User: The target is a DNA-binding phage zinc finger domain-containing protein from Klausavirus, possibly just one domain of it.

Target: MEGMSNAATALMAAATVHQGRKTPPAAVKLLADSFKNWLDEQDNAWQRVHRVKCPTCSAAPGNVCRDTRDQAPMTHPHATRKATAK

Starting minibinder: SKSIEEIVSEMVRRIANTTDIREKARIFAETLKELIASRAGESSPEHEQFMMQNALEMFQEGKRIIGDEDLARFLDLIFDFMMQ

The predicted pose of the binder on its target:
Amino acid sequence: MEGMSNAATALMAAATVHQGRKTPPAAVKLLADSFKNWLDEQDNAWQRVHRVKCPTCSAAPGNVCRDTRDQAPMTHPHATRKATAK
Amino acid sequence: SKSIEEIVSEMVRRIANTTDIREKARIFAETLKELIASRAGESSPEHEQFMMQNALEMFQEGKRIIGDEDLARFLDLIFDFMMQ
Repeated sequence: MEGMSNAATALMAAATVHQGRKTPPAAVKLLADSFKNWLDEQDNAWQRVHRVKCPTCSAAPGNVCRDTRDQAPMTHPHATRKATAK
Repeated sequence: SKSIEEIVSEMVRRIANTTDIREKARIFAETLKELIASRAGESSPEHEQFMMQNALEMFQEGKRIIGDEDLARFLDLIFDFMMQ
């Protein structure tokens, strides 16, 4: 799973930094690439789901889901929206 | 308008200047929060919080994957500072 691979990469970045030794310039680039890949993965996951209308709450593309009980904005979209977005 | 490489390079420099594991974790968490805010901050609070929550889950799950006790402690510290 790509999410597992990117998560493992970010954890390896934390492990590298934890060593506490001086990090050479080439390793800084690899670390930055790891952060970038993780950020891209999370942003892509968000964008992919929010580009479709939610079948549950009718949130338009670009708008967050709303809890159907109290209309509160939702950080994590409805499962039906995620299923539609593929 | 700092690039990700500039931000990470500064993080590495600051972490190398301390021997305190708590300070290293604080700097790491601060840096990741900055990167998340830069990516999602102009989109919405919910987008930013989505990415923050995913980061917290990553550190929690990382402890269960990694058998290294010292690294697990470091991930716990990062998690705690991310919550602040």

How does this design sit?

Model: Its four helices cover a largely hydrophobic surface, including the target's A14, V17, F35, W38 and L39. Binder R39 forms salt bridges with target D40 and D43, while helix 3 reaches target W46 and H76. Every structure and binding outcome here is computed, not measured.

User: With that as the reference, would E5W+F28Q+L32Y count as affinity maturation?

Model: No, predicted affinity stays flat. Q28 gives up most of phenylalanine's packing against target A13, A14, V17 and F35. Y32 still meets target F35, and W5 only grazes the surface. The contacts don't explain why the lost packing is tolerated.

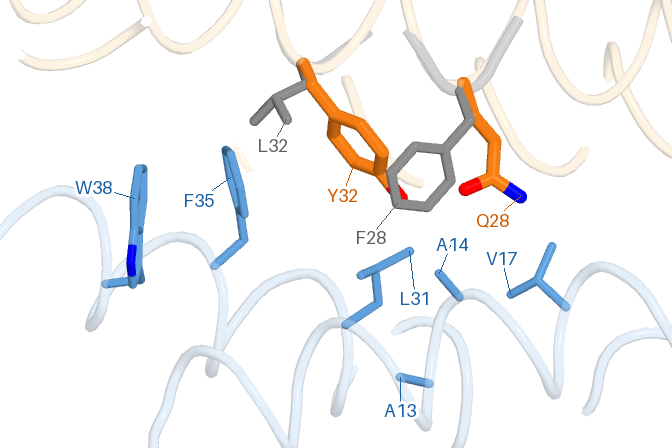
F28Q+L32Y near target A14, V17 and F35, with old side chains gray, new ones orange and target residues blue. In every panel, a dashed line is a polar contact in that particular model; the text counts only contacts that most of the models share.

User: Does H47W+M51G+D70Q improve binding?

Model: No, predicted binding is far worse. W47 loses histidine's hydrogen bonds to target D43 and W46, and G51 gives up packing on target L39 and Q42. Glycine may also destabilize helix 3. Position 70 remains peripheral.

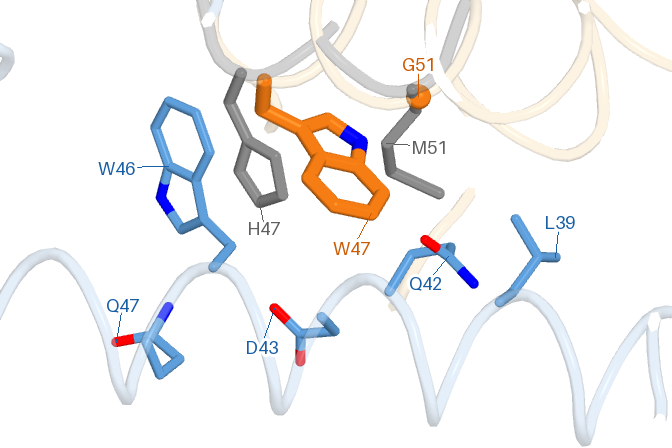
H47W+M51G beside target L39, Q42, D43 and W46.

User: Following V8L+H47Y+A55R, how does the binder compare with the reference?

Model: It is predicted to bind far worse. No reliable pose emerges, so contacts can't explain it. All three side chains grow, and crowding is plausible where V8 met target L31, A32 and F35, or A55 met target W38.

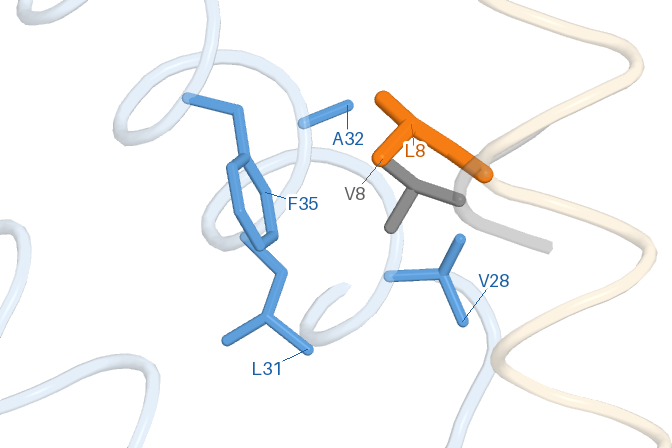
V8L, laid onto the earlier design's pose, near target L31, A32 and F35.

User: How does F50Y+L75Y affect the thermodynamic favourability of binding?

Model: It goes up in the predictions, making this the reference. Y50 keeps the packing on target W46 and H76. Where leucine made only glancing contact, Y75 packs on target L11 and A14 and hydrogen-bonds to the L11 backbone. That added reach may help, though neither mutation is tested alone.

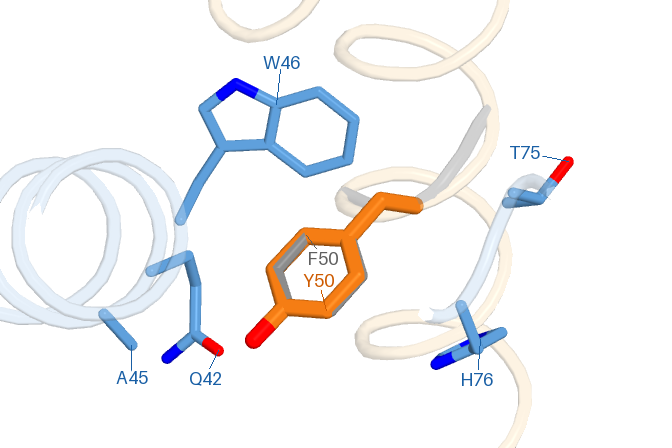
F50Y beside target W46 and H76.

User: Is the A16D+T19D+I66V variant going to bind worse?

Model: No, it is predicted to bind better, and becomes the reference. None of the old residues had a steady contact. Now D16 hydrogen-bonds to target T23 and its backbone, and D19 forms a salt bridge with target R21, while V66 stays unengaged. Carboxylates appear to suit this basic loop.

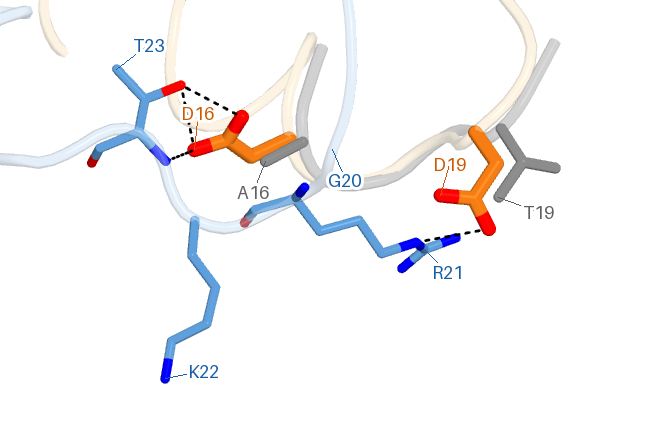
A16D+T19D beside target R21, K22 and T23.

User: Does the R39K+L71I variant hold on more tightly?

Model: Seemingly not; its modelled grip stays similar, so the reference stands. K39 keeps the salt bridge to target D40, though not to D43, and I71 still packs on target A15 and H18. Preserving charge and hydrophobic bulk may be enough.

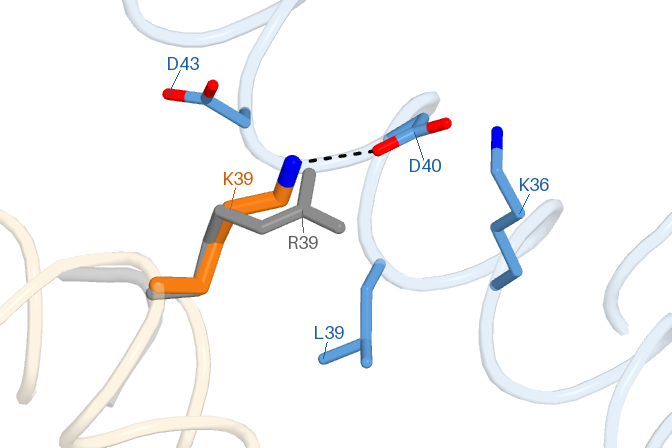
R39K near target D40 and D43.

User: Would E46L+H47I mature affinity?

Model: No, predicted affinity erodes sharply. L46 keeps target V64 and P73 and gains W46, but loses M74 and T75. I47 cannot hydrogen-bond to target D43. Far away, binder D16 also loses packing, so the effect may extend beyond this patch.

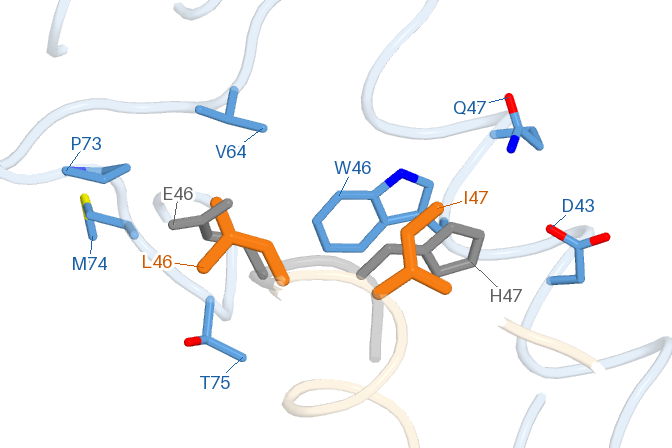
E46L+H47I among target D43, W46, V64, P73 and T75.

User: Does S9D+V12A+R39Q improve binding?

Model: No, predicted binding worsens. D9 gains packing on target V28 as A12 loses it. Q39 trades the salt bridges with target D40 and D43 for hydrogen bonds, probably a poorer match for acids. Binder D19 also loses its bridge to target R21.

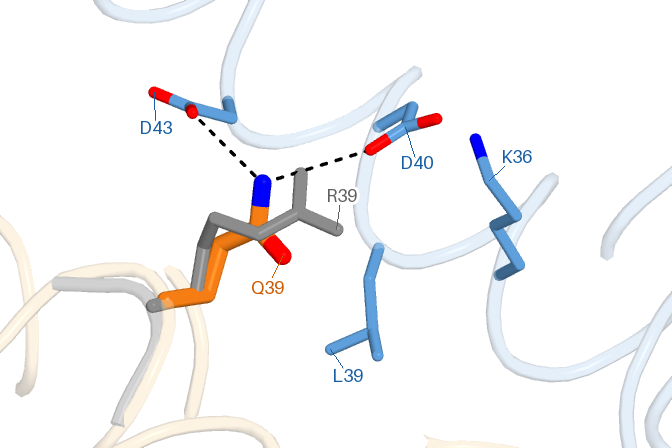
R39Q near target D40 and D43.

User: After S9A+H47K+Y75L, how does the binder compare?

Model: It is expected to bind worse than the reference. K47 gains a salt bridge to target D43, but L75 lacks the hydroxyl that reached the backbone of target L11, consistent with tyrosine being useful there. Position 9 still only brushes target V28.

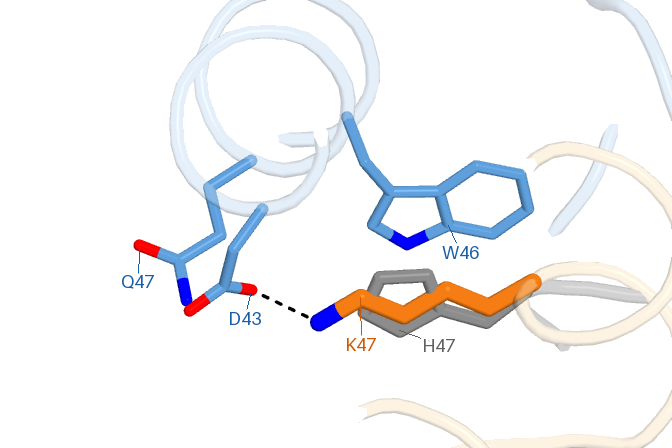
H47K beside target D43 and W46.

User: What does F28Q+I36F+A55F do to the favourability of binding?

Model: It drops steeply in the predictions. Q28 loses packing on target A14, V17, L31 and F35, while both new phenylalanines press against target W38. F28Q was tolerated in another combination, so crowding around that tryptophan may contribute.

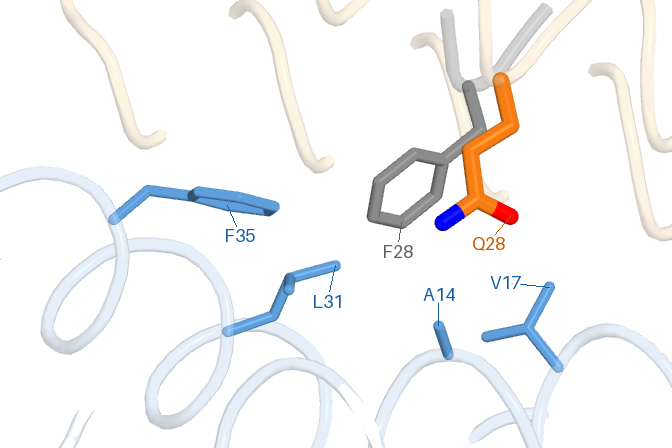
F28Q near target A14, V17, L31 and F35.

User: Is the D19E+F28H+I36K variant going to bind worse?

Model: Yes, far worse, as modelled. E19 loses the salt bridge to target R21 despite keeping its charge. H28 retains only target A14, and K36 leaves target W38. Polar replacements probably suit these hydrophobic surfaces poorly, but the losses can't be separated.

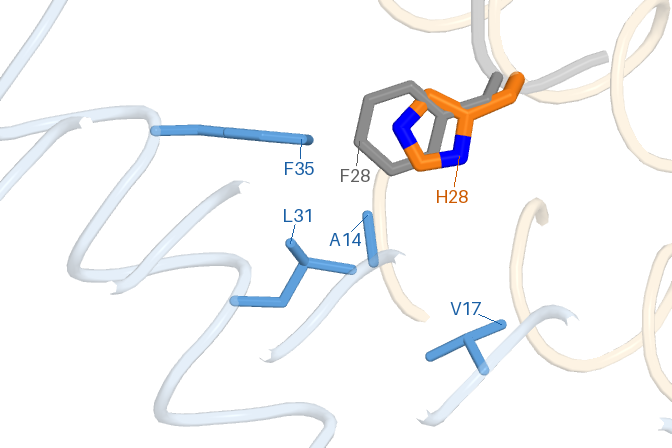
F28H near target A14, V17, L31 and F35.

User: Does the D16T+N17I variant hold on more tightly?

Model: Seemingly not; its predicted grip loosens. T16 loses aspartate's hydrogen bonds to target T23, and I17 lacks the backbone hydrogen bond N17 made to target R21. Binder K24 also disengages, suggesting a weaker hold on the whole target loop.

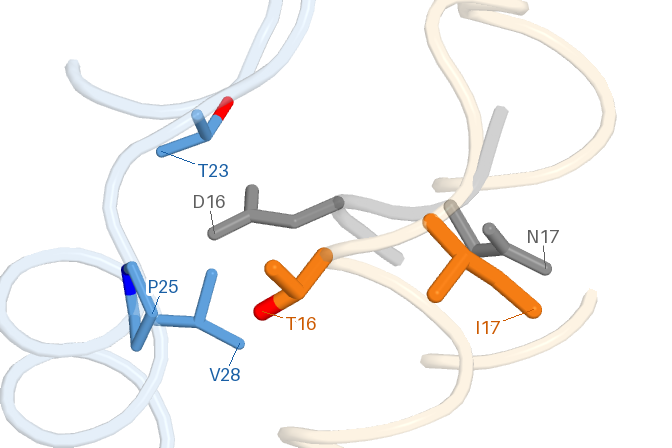
D16T+N17I near target T23, P25 and V28, with the old binder laid onto the new pose.

User: Would V12T+I15V+H47V be affinity-maturing?

Model: No, predicted affinity stays flat, and the reference stays too. T12 keeps target T23 but not V28, and V15 still meets target V17. V47 packs on target D43 and W46 without hydrogen bonding, so histidine's bond appears dispensable.

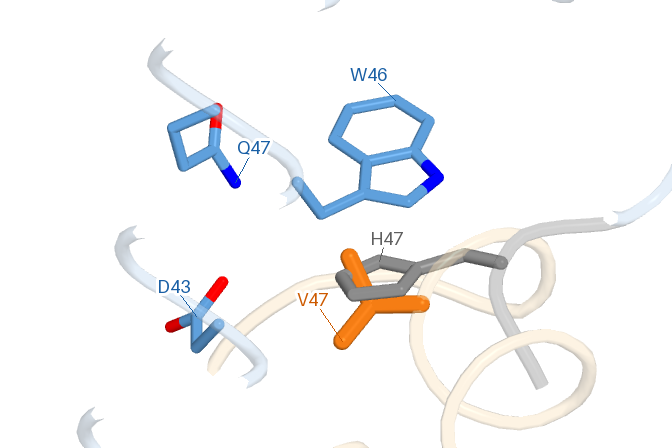
H47V beside target D43 and W46.

User: Does D16A+H47K+M58K improve binding?

Model: No, it makes predicted binding worse. A16 releases target R21 and T23. Methionine nestled among target A7, A10, L11 and W38, whereas charged K58 keeps only A7. These losses seem to outweigh the salt bridge from K47 to target D43.

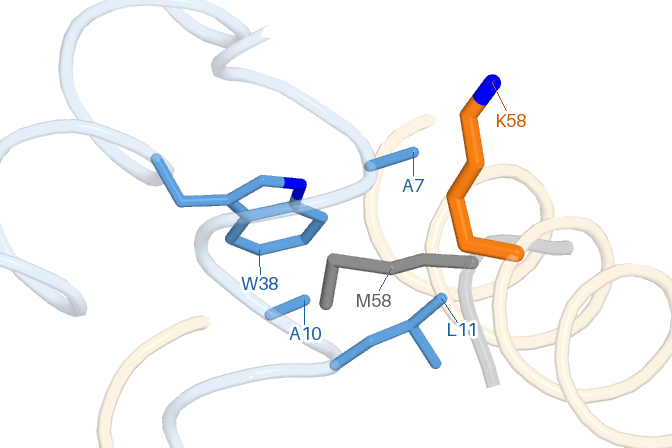
M58K near target A7, A10, L11 and W38.

User: Following R39F+D70E+L71V, how does the binder compare?

Model: It binds worse than the reference in the predictions. F39 lies against target D40 and D43 with no charge to pair with them. E70 loses aspartate's hydrogen bond to target Q19, and the shorter V71 loses target H18. Each could contribute.

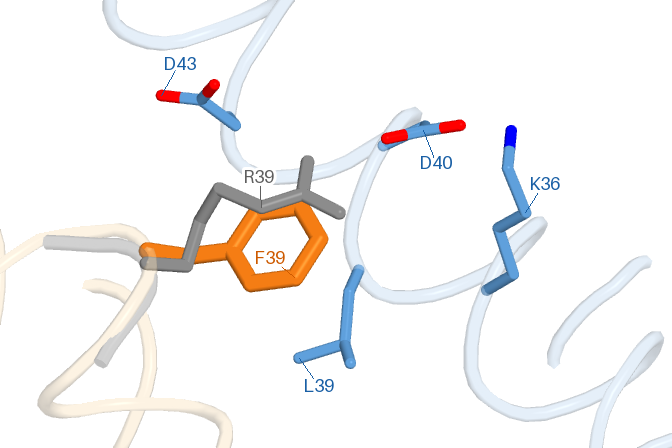
R39F near target L39, D40 and D43.

User: How is the favourability of binding affected by N17A+Q53D+M83K?

Model: It is predicted to go up, and this becomes the reference. A17 keeps the backbone hydrogen bond to target R21, and K83, like the methionine, makes no steady contact. D53 adds a hydrogen bond to target H76, where glutamine only packed in the previous reference. That is a plausible contributor, though not isolated.

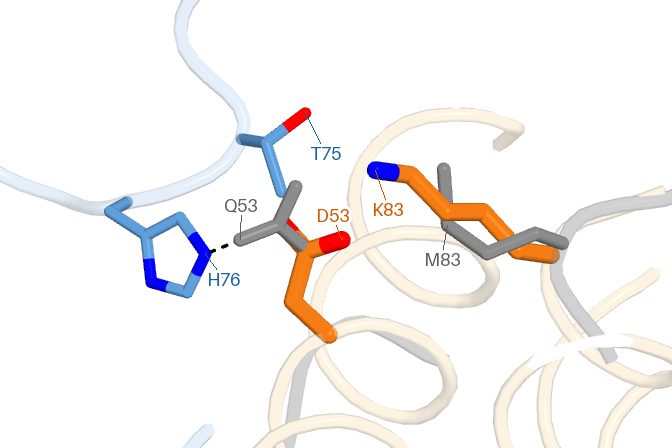
Q53D+M83K, with target T75 and H76.

User: Which design comes out best overall?

Model: That last variant, which is predicted to bind far better than the start, with a confidently modelled interface. It carries A16D+N17A+T19D+F50Y+Q53D+I66V+L75Y+M83K.

Final sequence: SKSIEEIVSEMVRRIDATDDIREKARIFAETLKELIASRAGESSPEHEQYMMDNALEMFQEGKRIVGDEDLARFYDLIFDFMKQ

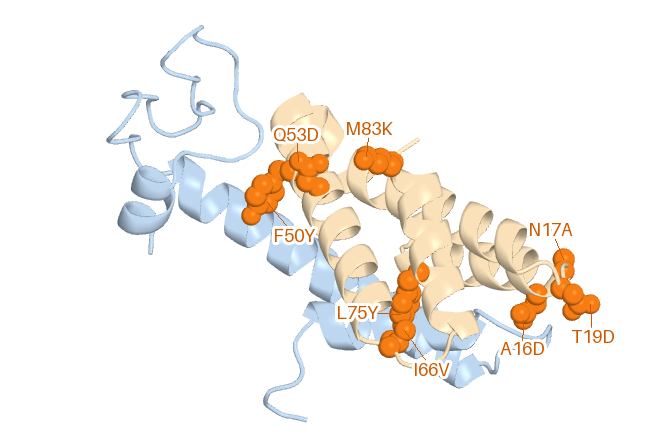
The final complex, with the target pale blue, the binder pale orange and side chains that differ from the start as orange spheres.

User: What does this target want from a binder?

Model: The predictions favor a hydrophobic center with matched polar edges, although mutations always came in groups, so individual roles are inferred. Binder V8, F28, I36, M51, A55 and M58 cover the target's helices around V17, F35, W38 and L39, with Y50 against target W46.

At the edges, they favor aspartates at binder 16 and 19 for the target's R21 to T23 loop, arginine or lysine at 39 for target D40 and D43, aspartate at 53 for target H76, and tyrosine at 75 for the backbone of target L11.

They disfavor combinations that put bulk at binder 55, lysine at 36 or 58, glycine at 51 or a neutral residue at 39, or that replace D16 or D19. Position 47 tolerates valine in one combination, but no variant changing it improves predicted binding.